# Fitting a nanobody to a charged loop and its neighboring helices

A binding site that mixes charged and oily groups poses a chemical problem: a binder must cover the nonpolar surface while offering partners to the polar groups it takes away from water. The target here, a glyoxalase from Arcicella (possibly one domain of it), presented such a site. A glutamate-rich loop carrying hydrophobic side chains lay beside helices bearing arginine, lysine and glutamine.

Target sequence: MNRETDIKNIRPILTFEIEAEGELEKFQNEVLRPILKLQHELLKQIFKTYCDKRKGTFYKLSDKDKLIYIDQAVRKDMKFKHYLEGIITGVFTLEEYQNFLKNEEELTKRMVNLLVQRLQSGV

Starting nanobody: QLQLVESGGGLVQAGGSMRLSCAASRNVDIGVVGWHRQAPGKQRELVAKIIQGTLTYADSVKGRFTISRDNTKNTVYLQMNSLKVEDTAVYYCAALIVKDDRTYWGQGTQVTVSS

A model of the two together, with the target as the first chain:
């Protein structure tokens, strides 16, 4: 088993017709978006569990308030944020992780933004 | 289905201004949105895009064009100032939709800059 090859093989290949500009957007399109697509159903179940453990308040909210709830849960609940980040980074190759570290602050911001957008897309 | 509808194109004299609009048919989870153009005999090229609040412009239009977005109207704009004959092209709106992991394109709008 070769982890590097196997991880690349399980991730979807995405073609973006809007070309990436710069290293940050390239990493986002080539690494982050494919991993988020791979993990999409798992992320849905994780978020469902998060909500169920909090009395299901989320399900009673208007669509507008659901979007706000997701944003707050992912950005302000640090335990949840780090949990989600681990699910994404756990599927990086070692080379991708080293590249991520070169721009860690900016790429973490992009990762968190993408996680929020992905979960909000289900509302 | 999502539809992107461009408007605002037409004929303008060099040095003039024009604003293009791209309206989405519904409120959507846009990951990347922007404008491309295709001049006669040339390949389609990126003009401007918005990704997570970051604005990106082709070198040929920096300082002359401004991309903006009004989420309340699900509309993206391209303000084009100091137009040149070489800006003549069909301009296309494109959006990457997060839920679909797919790019959608509008029909295109002709911009013609006369000398």
């Amino acid at each position: 088993m070769n982890r590097e090859t196997d991880i690349k093989n399980i991730r979807p290949i995405l073609t973006f017709e809007i070309e990436a500009e710069g290293e940050l957007e390239k990493f986002q399109n080539e690494v982050l978006r494919p991993i988020l697509k791979l993990q999409h159903e798992l992320l849905k179940q994780i978020f469902k569990t998060y909500c169920d453990k909090r009395k299901g308040t989320f399900y009673k909210l208007s669509d507008k308030d659901k979007l706000i709830y997701i944003d707050q849960a992912v950005r302000k609940d640090m335990k949840f944020k780090h949990y989600l980040e681990g699910i994404i980074t756990g599927v990086f190759t070692l080379e991708e992780y080293q590249n991520f570290l070169k721009n860690e602050e900016e790429l973490t911001k992009r990762m968190v933004n993408l996680l929020v957008q992905r979960l909000q897309s289900g509302v | 289905q999502l539809q992107l509808v461009e408007s605002g194109g037409g004929l303008v004299q060099a040095g003039g201004s024009m604003r293009l609009s791209c309206a989405a048919s519904r409120n959507v989870d846009i990951g990347v949105v922007g404008w491309h153009r295709q001049a006669p005999g040339k390949q389609r090229e990126l003009v401007a895009k918005i990704i997570q609040g970051t604005l990106t412009y082709a070198d040929s239009v920096k300082g002359r064009f401004t991309i903006s977005r009004d989420n309340t109207k699900n509309t993206v704009y391209l303000q084009m100032n100091s137009l040149k004959v070489e800006d003549t092209a069909v301009y296309y709106c494109a959006a990457l939709i997060v839920k679909d992991d797919r790019t959608y394109w509008g029909q295109g709008t002709q911009v013609t800059v006369s000398s």

All structures and binding effects described here were computed, and none was tested by experiment. Residues are numbered sequentially along each chain, without an antibody numbering scheme, and belong to the nanobody unless labeled as the target's. Each candidate was made by swapping residues in the template, the best design up to that point. CDR1, CDR2 and CDR3 are the nanobody's binding loops.

## 1. Q52G

Gln52 in CDR2 rested against target Asn113. Swapping it for glycine was predicted to impair binding severely, and the candidate could not be placed reliably on the target. Glycine removes the side chain and loosens the backbone, and either effect may have contributed.

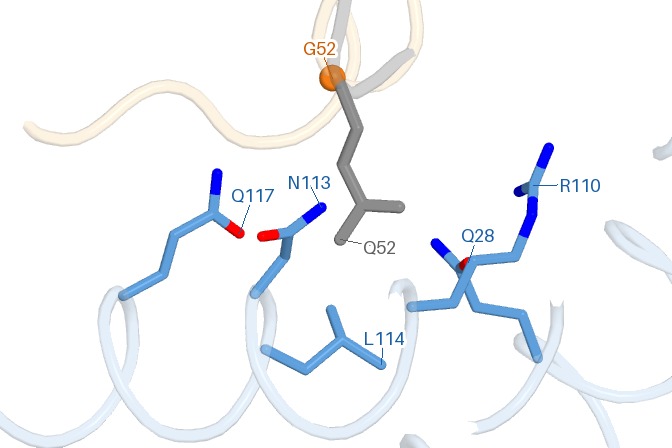
Q52G is laid onto the template's pose near target Gln28, Arg110, Asn113, Leu114 and Gln117, with the old side chain gray, the new residue orange and target residues blue. In every panel, a dashed line is a polar contact in that particular model; some don't hold up in repeat predictions, and the text doesn't count them.

## 2. V98D

Val98 in CDR3 lay against target Gln117 and Arg118. With aspartate there, predicted affinity decreased sharply, and no dependable binding geometry emerged. An acid can look attractive beside arginine, but arginine and glutamine also have nonpolar stems, which valine probably covered better.

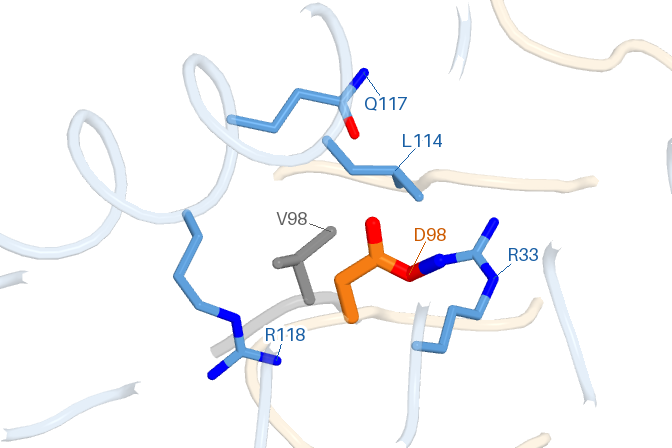
V98D is shown with target Arg33, Leu114, Gln117 and Arg118.

## 3. T54I and A95V

Thr54 in CDR2 had no consistent contact with the target, and Ala95 in CDR3 only grazed target Ile18. The candidate with isoleucine and valine at these positions was inferior by the score. Its placement was uncertain, so contacts could neither explain the loss nor assign it to one swap.

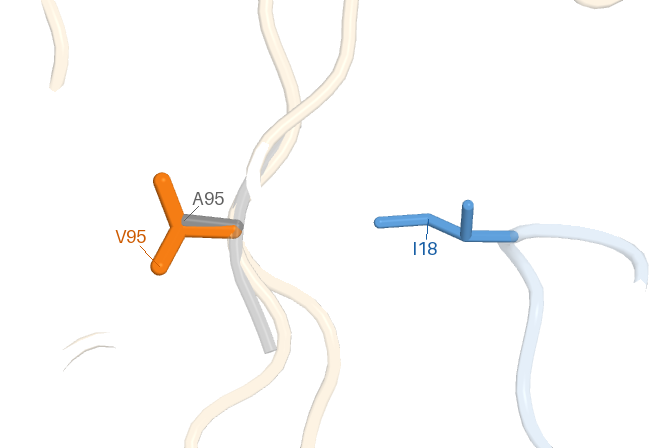
A95V is laid onto the template's pose beside target Ile18.

## 4. A94W and T103N

In CDR3, Ala94 touched target Ile18, while Thr103 met target Glu17 and Ile18. Introducing tryptophan and asparagine was expected to hurt binding greatly. No convincing complex was modeled. The large indole ring may have crowded a space suited to alanine, although asparagine could also have weakened the packing.

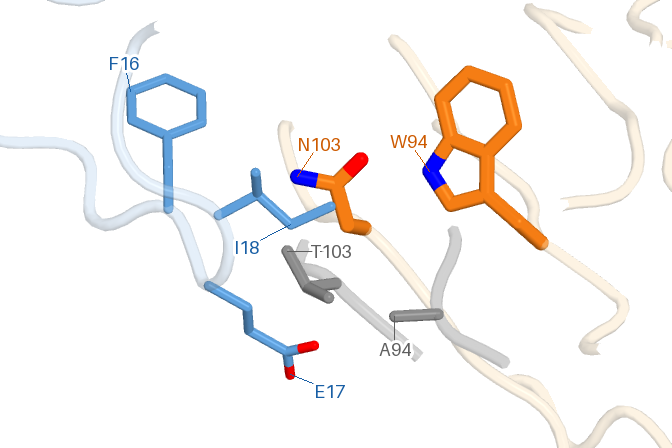
A94W and T103N appear with target Phe16, Glu17 and Ile18.

## 5. V32P and K99E

Val32 in CDR1 also leaned on target Ile18, whereas Lys99 in CDR3 just brushed target Ser121. With proline and glutamate in their places, the nanobody was predicted to bind far worse and had no well-defined orientation. Proline might have distorted the backbone, but its effect could not be separated from the charge reversal.

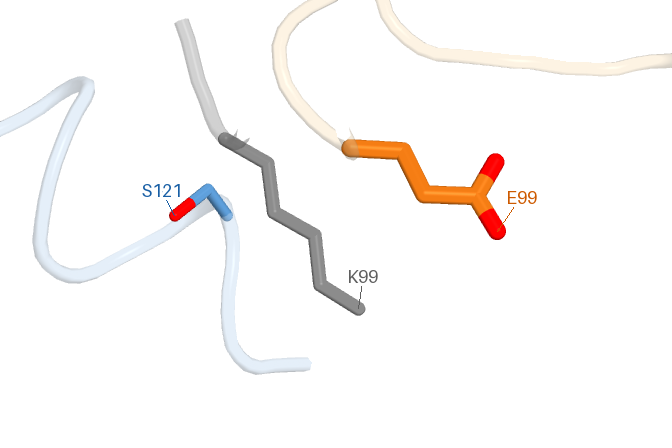
K99E is laid onto the template's pose next to target Ser121.

## 6. I51N and Q52L

The starting design was still the template. In its CDR2, Ile51 sat against target Glu25 and Gln52 against target Asn113. Swapping them for asparagine and leucine was predicted to improve binding, and this candidate became the template.

Asn51 formed hydrogen bonds with target Glu25 and Gln28, while Leu52 spread across target Arg110, Asn113, Leu114 and Gln117. Val98 also gained contact with target Ser121. Each side chain plausibly matched its surroundings, an amide among polar groups and a hydrocarbon along a helix face, but the gain belonged to the pair.

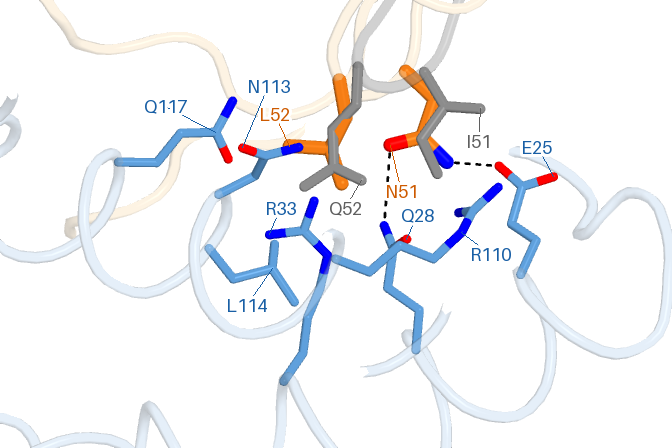
I51N and Q52L are shown with target Glu25, Gln28, Arg33, Arg110, Asn113, Leu114 and Gln117.

## 7. V98D and D101Y

Val98 now touched target Gln117, Arg118 and Ser121, with a backbone hydrogen bond to that arginine. Asp101, also in CDR3, formed salt bridges with target Lys37 and Arg118. Predicted affinity decreased when they became aspartate and tyrosine, so the template was kept.

Asp98 paired with target Arg33 and hydrogen-bonded to target Gln117. Tyr101 lay against target Leu14, Arg33 and Lys37 and hydrogen-bonded to target Arg118. Further hydrogen bonds appeared elsewhere, but Leu52 lost its packing against target Arg110, as did Trp105 against target Glu17. The new interactions apparently did not repay those given up.

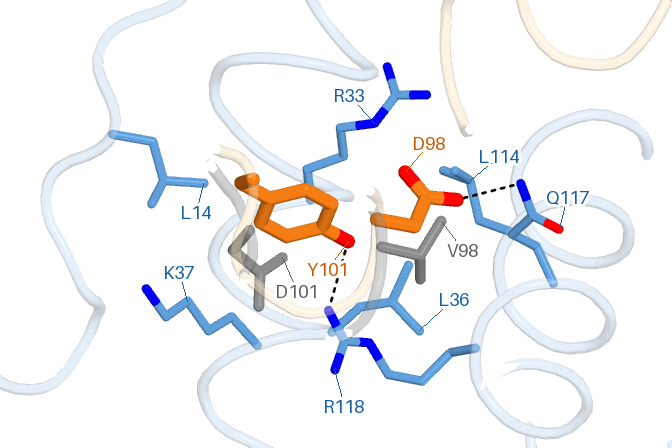
V98D and D101Y appear among target Leu14, Arg33, Lys37, Gln117 and Arg118.

## 8. V98H and T103K

Histidine replaced Val98 on the helix face around target Arg118, and lysine replaced Thr103 beside target Glu17 and Ile18. The candidate was far inferior by the score and yielded no trustworthy complex. Both swaps exchanged a compact, branched side chain for a larger, more polar one, so either could have disturbed the fit.

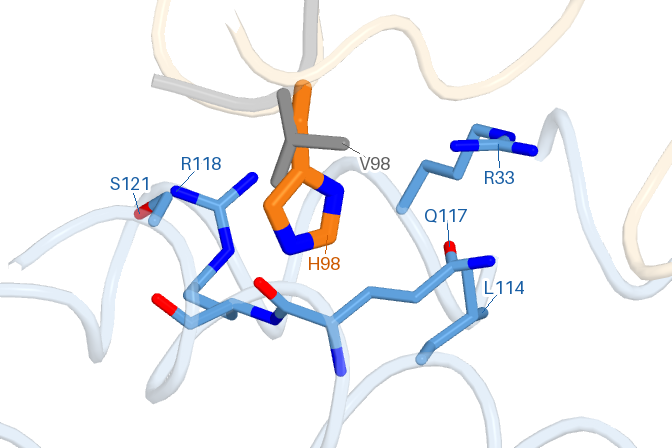
V98H is shown with target Arg33, Leu114, Gln117, Arg118 and Ser121.

## 9. L52Q and T103Y

Leu52, which spanned target Arg110, Asn113, Leu114 and Gln117, returned to glutamine, while Thr103, next to target Glu17 and Ile18, became tyrosine. Predicted affinity was essentially unchanged, and neither swap was carried forward.

Gln52 hydrogen-bonded to target Asn113 and Gln117, and Tyr103 touched target Phe16 and Ile18. Trp105 gained contact with target Ile18 as Val32 and Ala94 lost it, and Lys49 lost its hydrogen bond to the backbone of target Glu19. Gains and losses may have balanced.

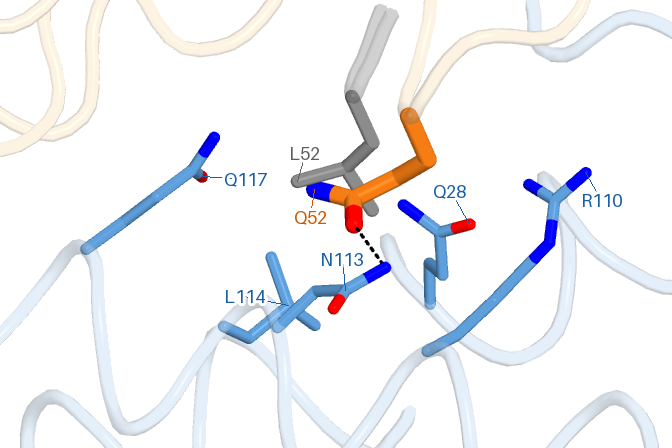
L52Q is shown with target Gln28, Arg110, Asn113, Leu114 and Gln117.

## 10. T103H

Here Thr103, in contact with target Glu17 and Ile18, was swapped alone. Histidine was predicted to impair binding greatly. Its ring met target Phe16 and Ile18, while Val32 lost contact with that isoleucine. Tyrosine had caused a similar shift in a candidate that held level, so the contacts did not explain the size of this drop.

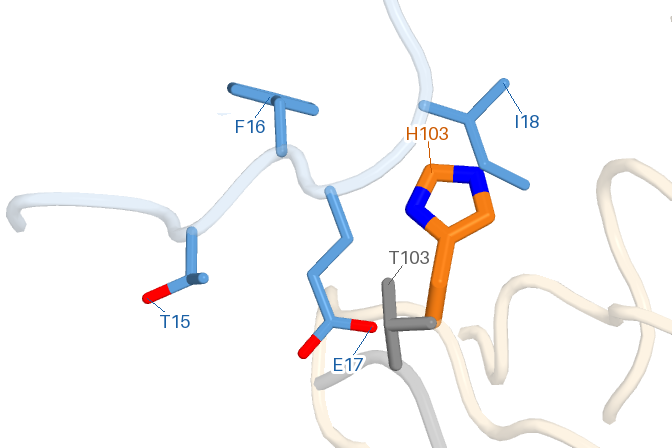
T103H appears beside target Thr15, Phe16, Glu17 and Ile18.

## 11. K49N and N51H

Lys49 in CDR2 made a salt bridge with target Glu25 and a hydrogen bond to the backbone of target Glu19. Asn51 hydrogen-bonded to target Glu25 and Gln28. Changing them to asparagine and histidine made the candidate much inferior by the score, and its position on the target was unresolved. The pair probably disrupted the polar network around target Glu25.

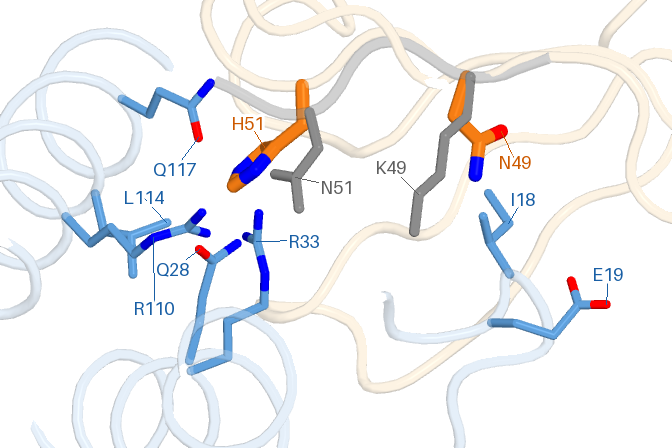
K49N and N51H are laid onto the template's pose near target Ile18, Glu19, Gln28, Arg33 and Arg110.

## 12. D100W and D101W

Asp100 in CDR3 only skimmed target Lys37, while Asp101 formed salt bridges with target Lys37 and Arg118. Tryptophan at both positions was expected to hurt binding badly. The modeling gave no reliable arrangement. Loss of negative charge beside a basic patch and the bulk of adjacent indoles were both plausible causes.

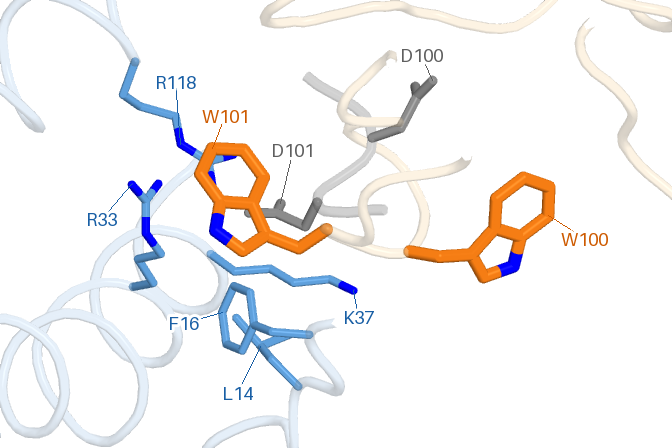
D100W and D101W are shown with target Leu14, Phe16, Arg33, Lys37 and Arg118.

## 13. G31I

Gly31 in CDR1 made only glancing contact with target Arg33 and Gln117. With isoleucine there, predicted affinity decreased steeply, and the nanobody found no clear seat. Light contact need not mean spare room: a branched side chain may have collided with its neighbors, or the loop may have needed backbone angles that favor glycine.

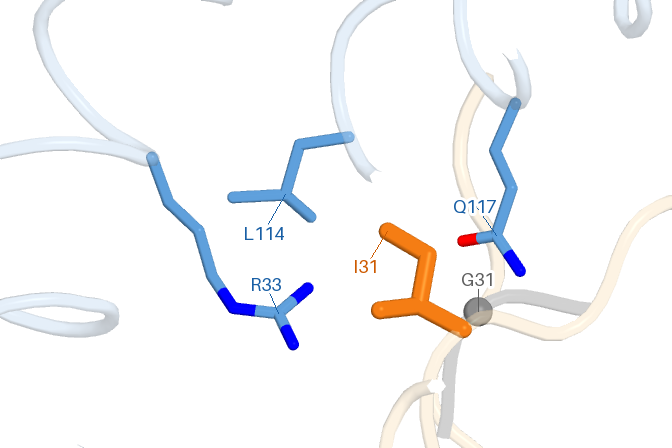
G31I appears with target Arg33, Leu114 and Gln117.

## 14. V32W

Val32 was among the side chains gathered around target Ile18. Its tryptophan variant was predicted to bind much worse and could not be positioned with confidence. Together with the earlier proline-containing candidate, this suggested a snug site with little tolerance for changes in shape.

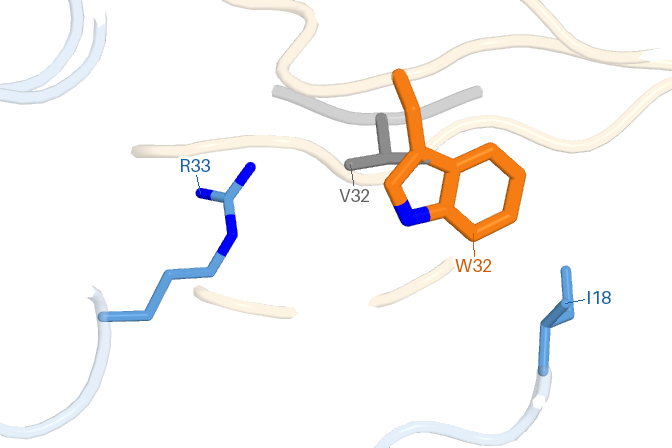
V32W is shown with target Ile18 and Arg33.

## 15. V98D

Aspartate again replaced Val98, this time as the only swap in the template carrying Asn51 and Leu52. The valine had touched target Gln117, Arg118 and Ser121. The swap was predicted to impair binding and was not retained.

Asp98 formed a salt bridge with target Arg33 and stayed against target Gln117, but lost its contacts with target Arg118 and Ser121. Ile30 and Lys99 gained hydrogen bonds, while Leu52 parted from target Arg110. The salt bridge probably could not offset the lost packing and the cost of stripping water from a carboxylate.

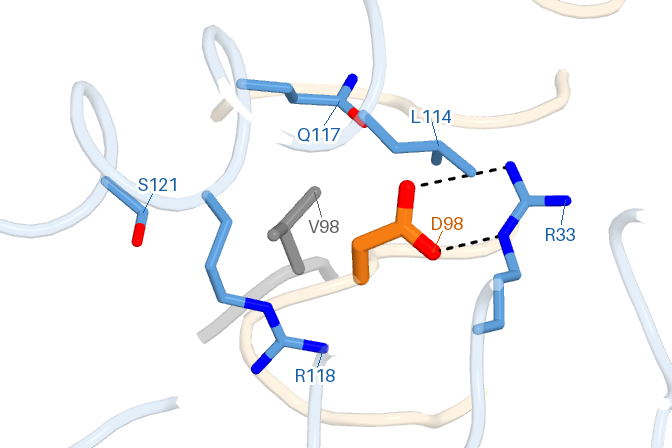
V98D appears with target Arg33, Leu114, Gln117, Arg118 and Ser121.

## 16. K49N

Lys49, which linked the backbone of target Glu19 with the side chain of target Glu25, became asparagine while Asn51 stayed in place. Predicted affinity decreased greatly, and no credible binding mode remained. This swap was therefore damaging even without N51H, probably because a short, neutral amide offered neither lysine's reach nor its charge.

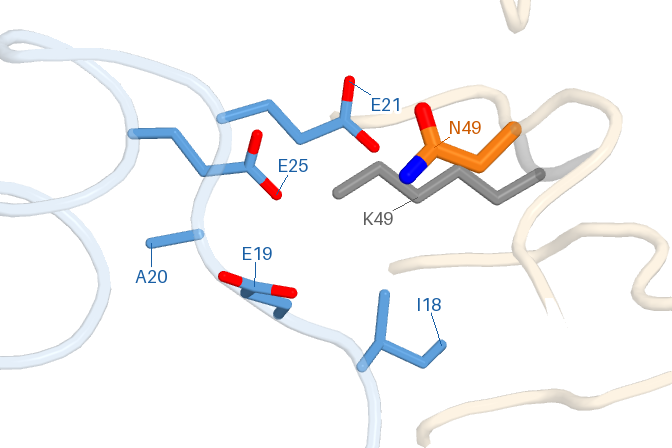
K49N is shown with target Ile18, Glu19, Ala20, Glu21 and Glu25.

## 17. N51D

Asn51 hydrogen-bonded to target Glu25 and Gln28. The candidate carrying aspartate, similar in shape but negatively charged, was superior by the score and became the template.

Asp51 kept the hydrogen bond to target Gln28 but sat close to the like charge of target Glu25, so these contacts alone did not explain the gain. Attraction to nearby target Arg33 and Arg110 may have outweighed the repulsion.

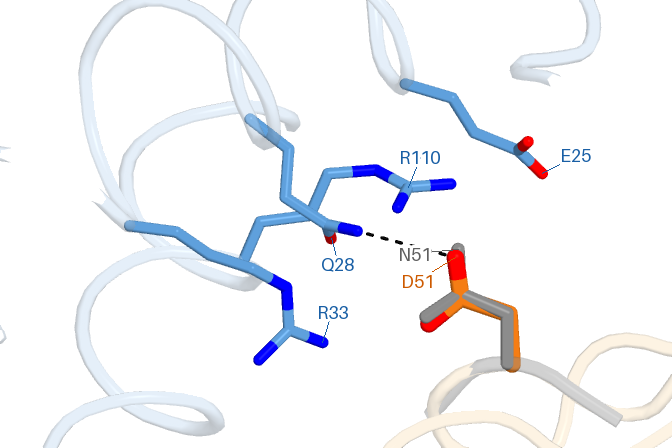
N51D appears among target Glu25, Gln28, Arg33 and Arg110.

## 18. D29V

Asp29 in CDR1 rested against target Ser121. Predicted affinity increased with valine in its place, and the swap was kept.

Val29 touched target Gln117, Gln120 and Ser121. The backbone of Ile30 gained a hydrogen bond to target Gln117, and Asp51 settled against target Glu25. Aspartate had made no salt bridge here, and valine, which sheds water more readily, probably lay more easily along these uncharged residues.

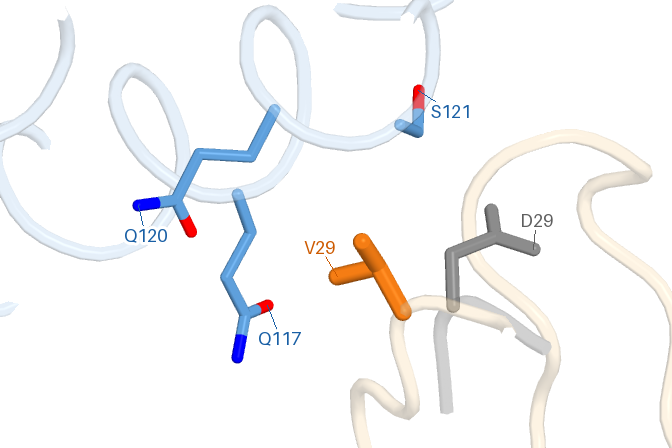
D29V is shown with target Gln117, Gln120 and Ser121.

## The resulting design

Candidate 18 was the best overall, differing from the start by D29V, I51D and Q52L. It was predicted to bind far better than the starting nanobody, and its interface was modeled with confidence. In that complex Asp51 formed a salt bridge with target Arg110, supporting the idea that the acid benefited from a basic neighbor.

Final nanobody: QLQLVESGGGLVQAGGSMRLSCAASRNVVIGVVGWHRQAPGKQRELVAKIDLGTLTYADSVKGRFTISRDNTKNTVYLQMNSLKVEDTAVYYCAALIVKDDRTYWGQGTQVTVSS

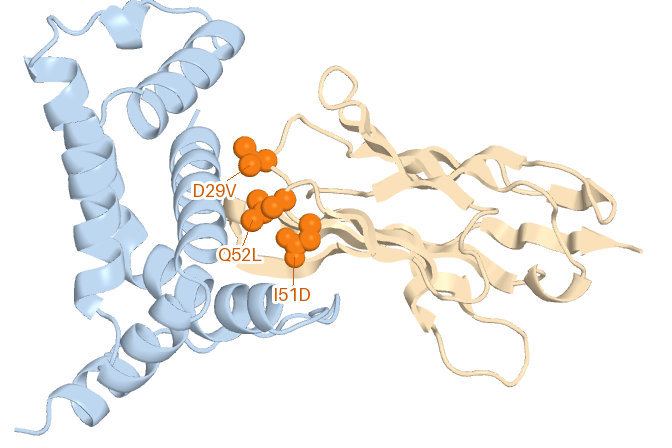
The whole final complex is shown with the target pale blue, the nanobody pale orange and the side chains that differ from the start as orange spheres.

## What this target wants from a binder

At the target's loop, the predictions favored a close fit around target Ile18, supplied by Val32, His36, Ala94 and Thr103, with Leu96 against target Phe16 and Trp105 against target Glu17. They also favored a long, positive side chain at nanobody position 49, reaching target Glu25 and the loop backbone.

Along the helices, they favored aliphatic side chains at nanobody positions 29 and 98 and a short polar one at 51, with aspartate the best tried. Leucine suited position 52, although its contribution was never isolated and glutamine held level when paired with Tyr103. Asp101 complemented target Lys37 and Arg118.

The predictions argued against bulk at nanobody positions 31 and 32, asparagine at 49, glycine at 52 and histidine at 103. Tryptophans at 94, 100 and 101 were suspect too, though tried only in paired swaps. Every candidate with Asp98 lost predicted affinity, even when it gained a salt bridge, so a new charge pair was best judged against the packing it displaced.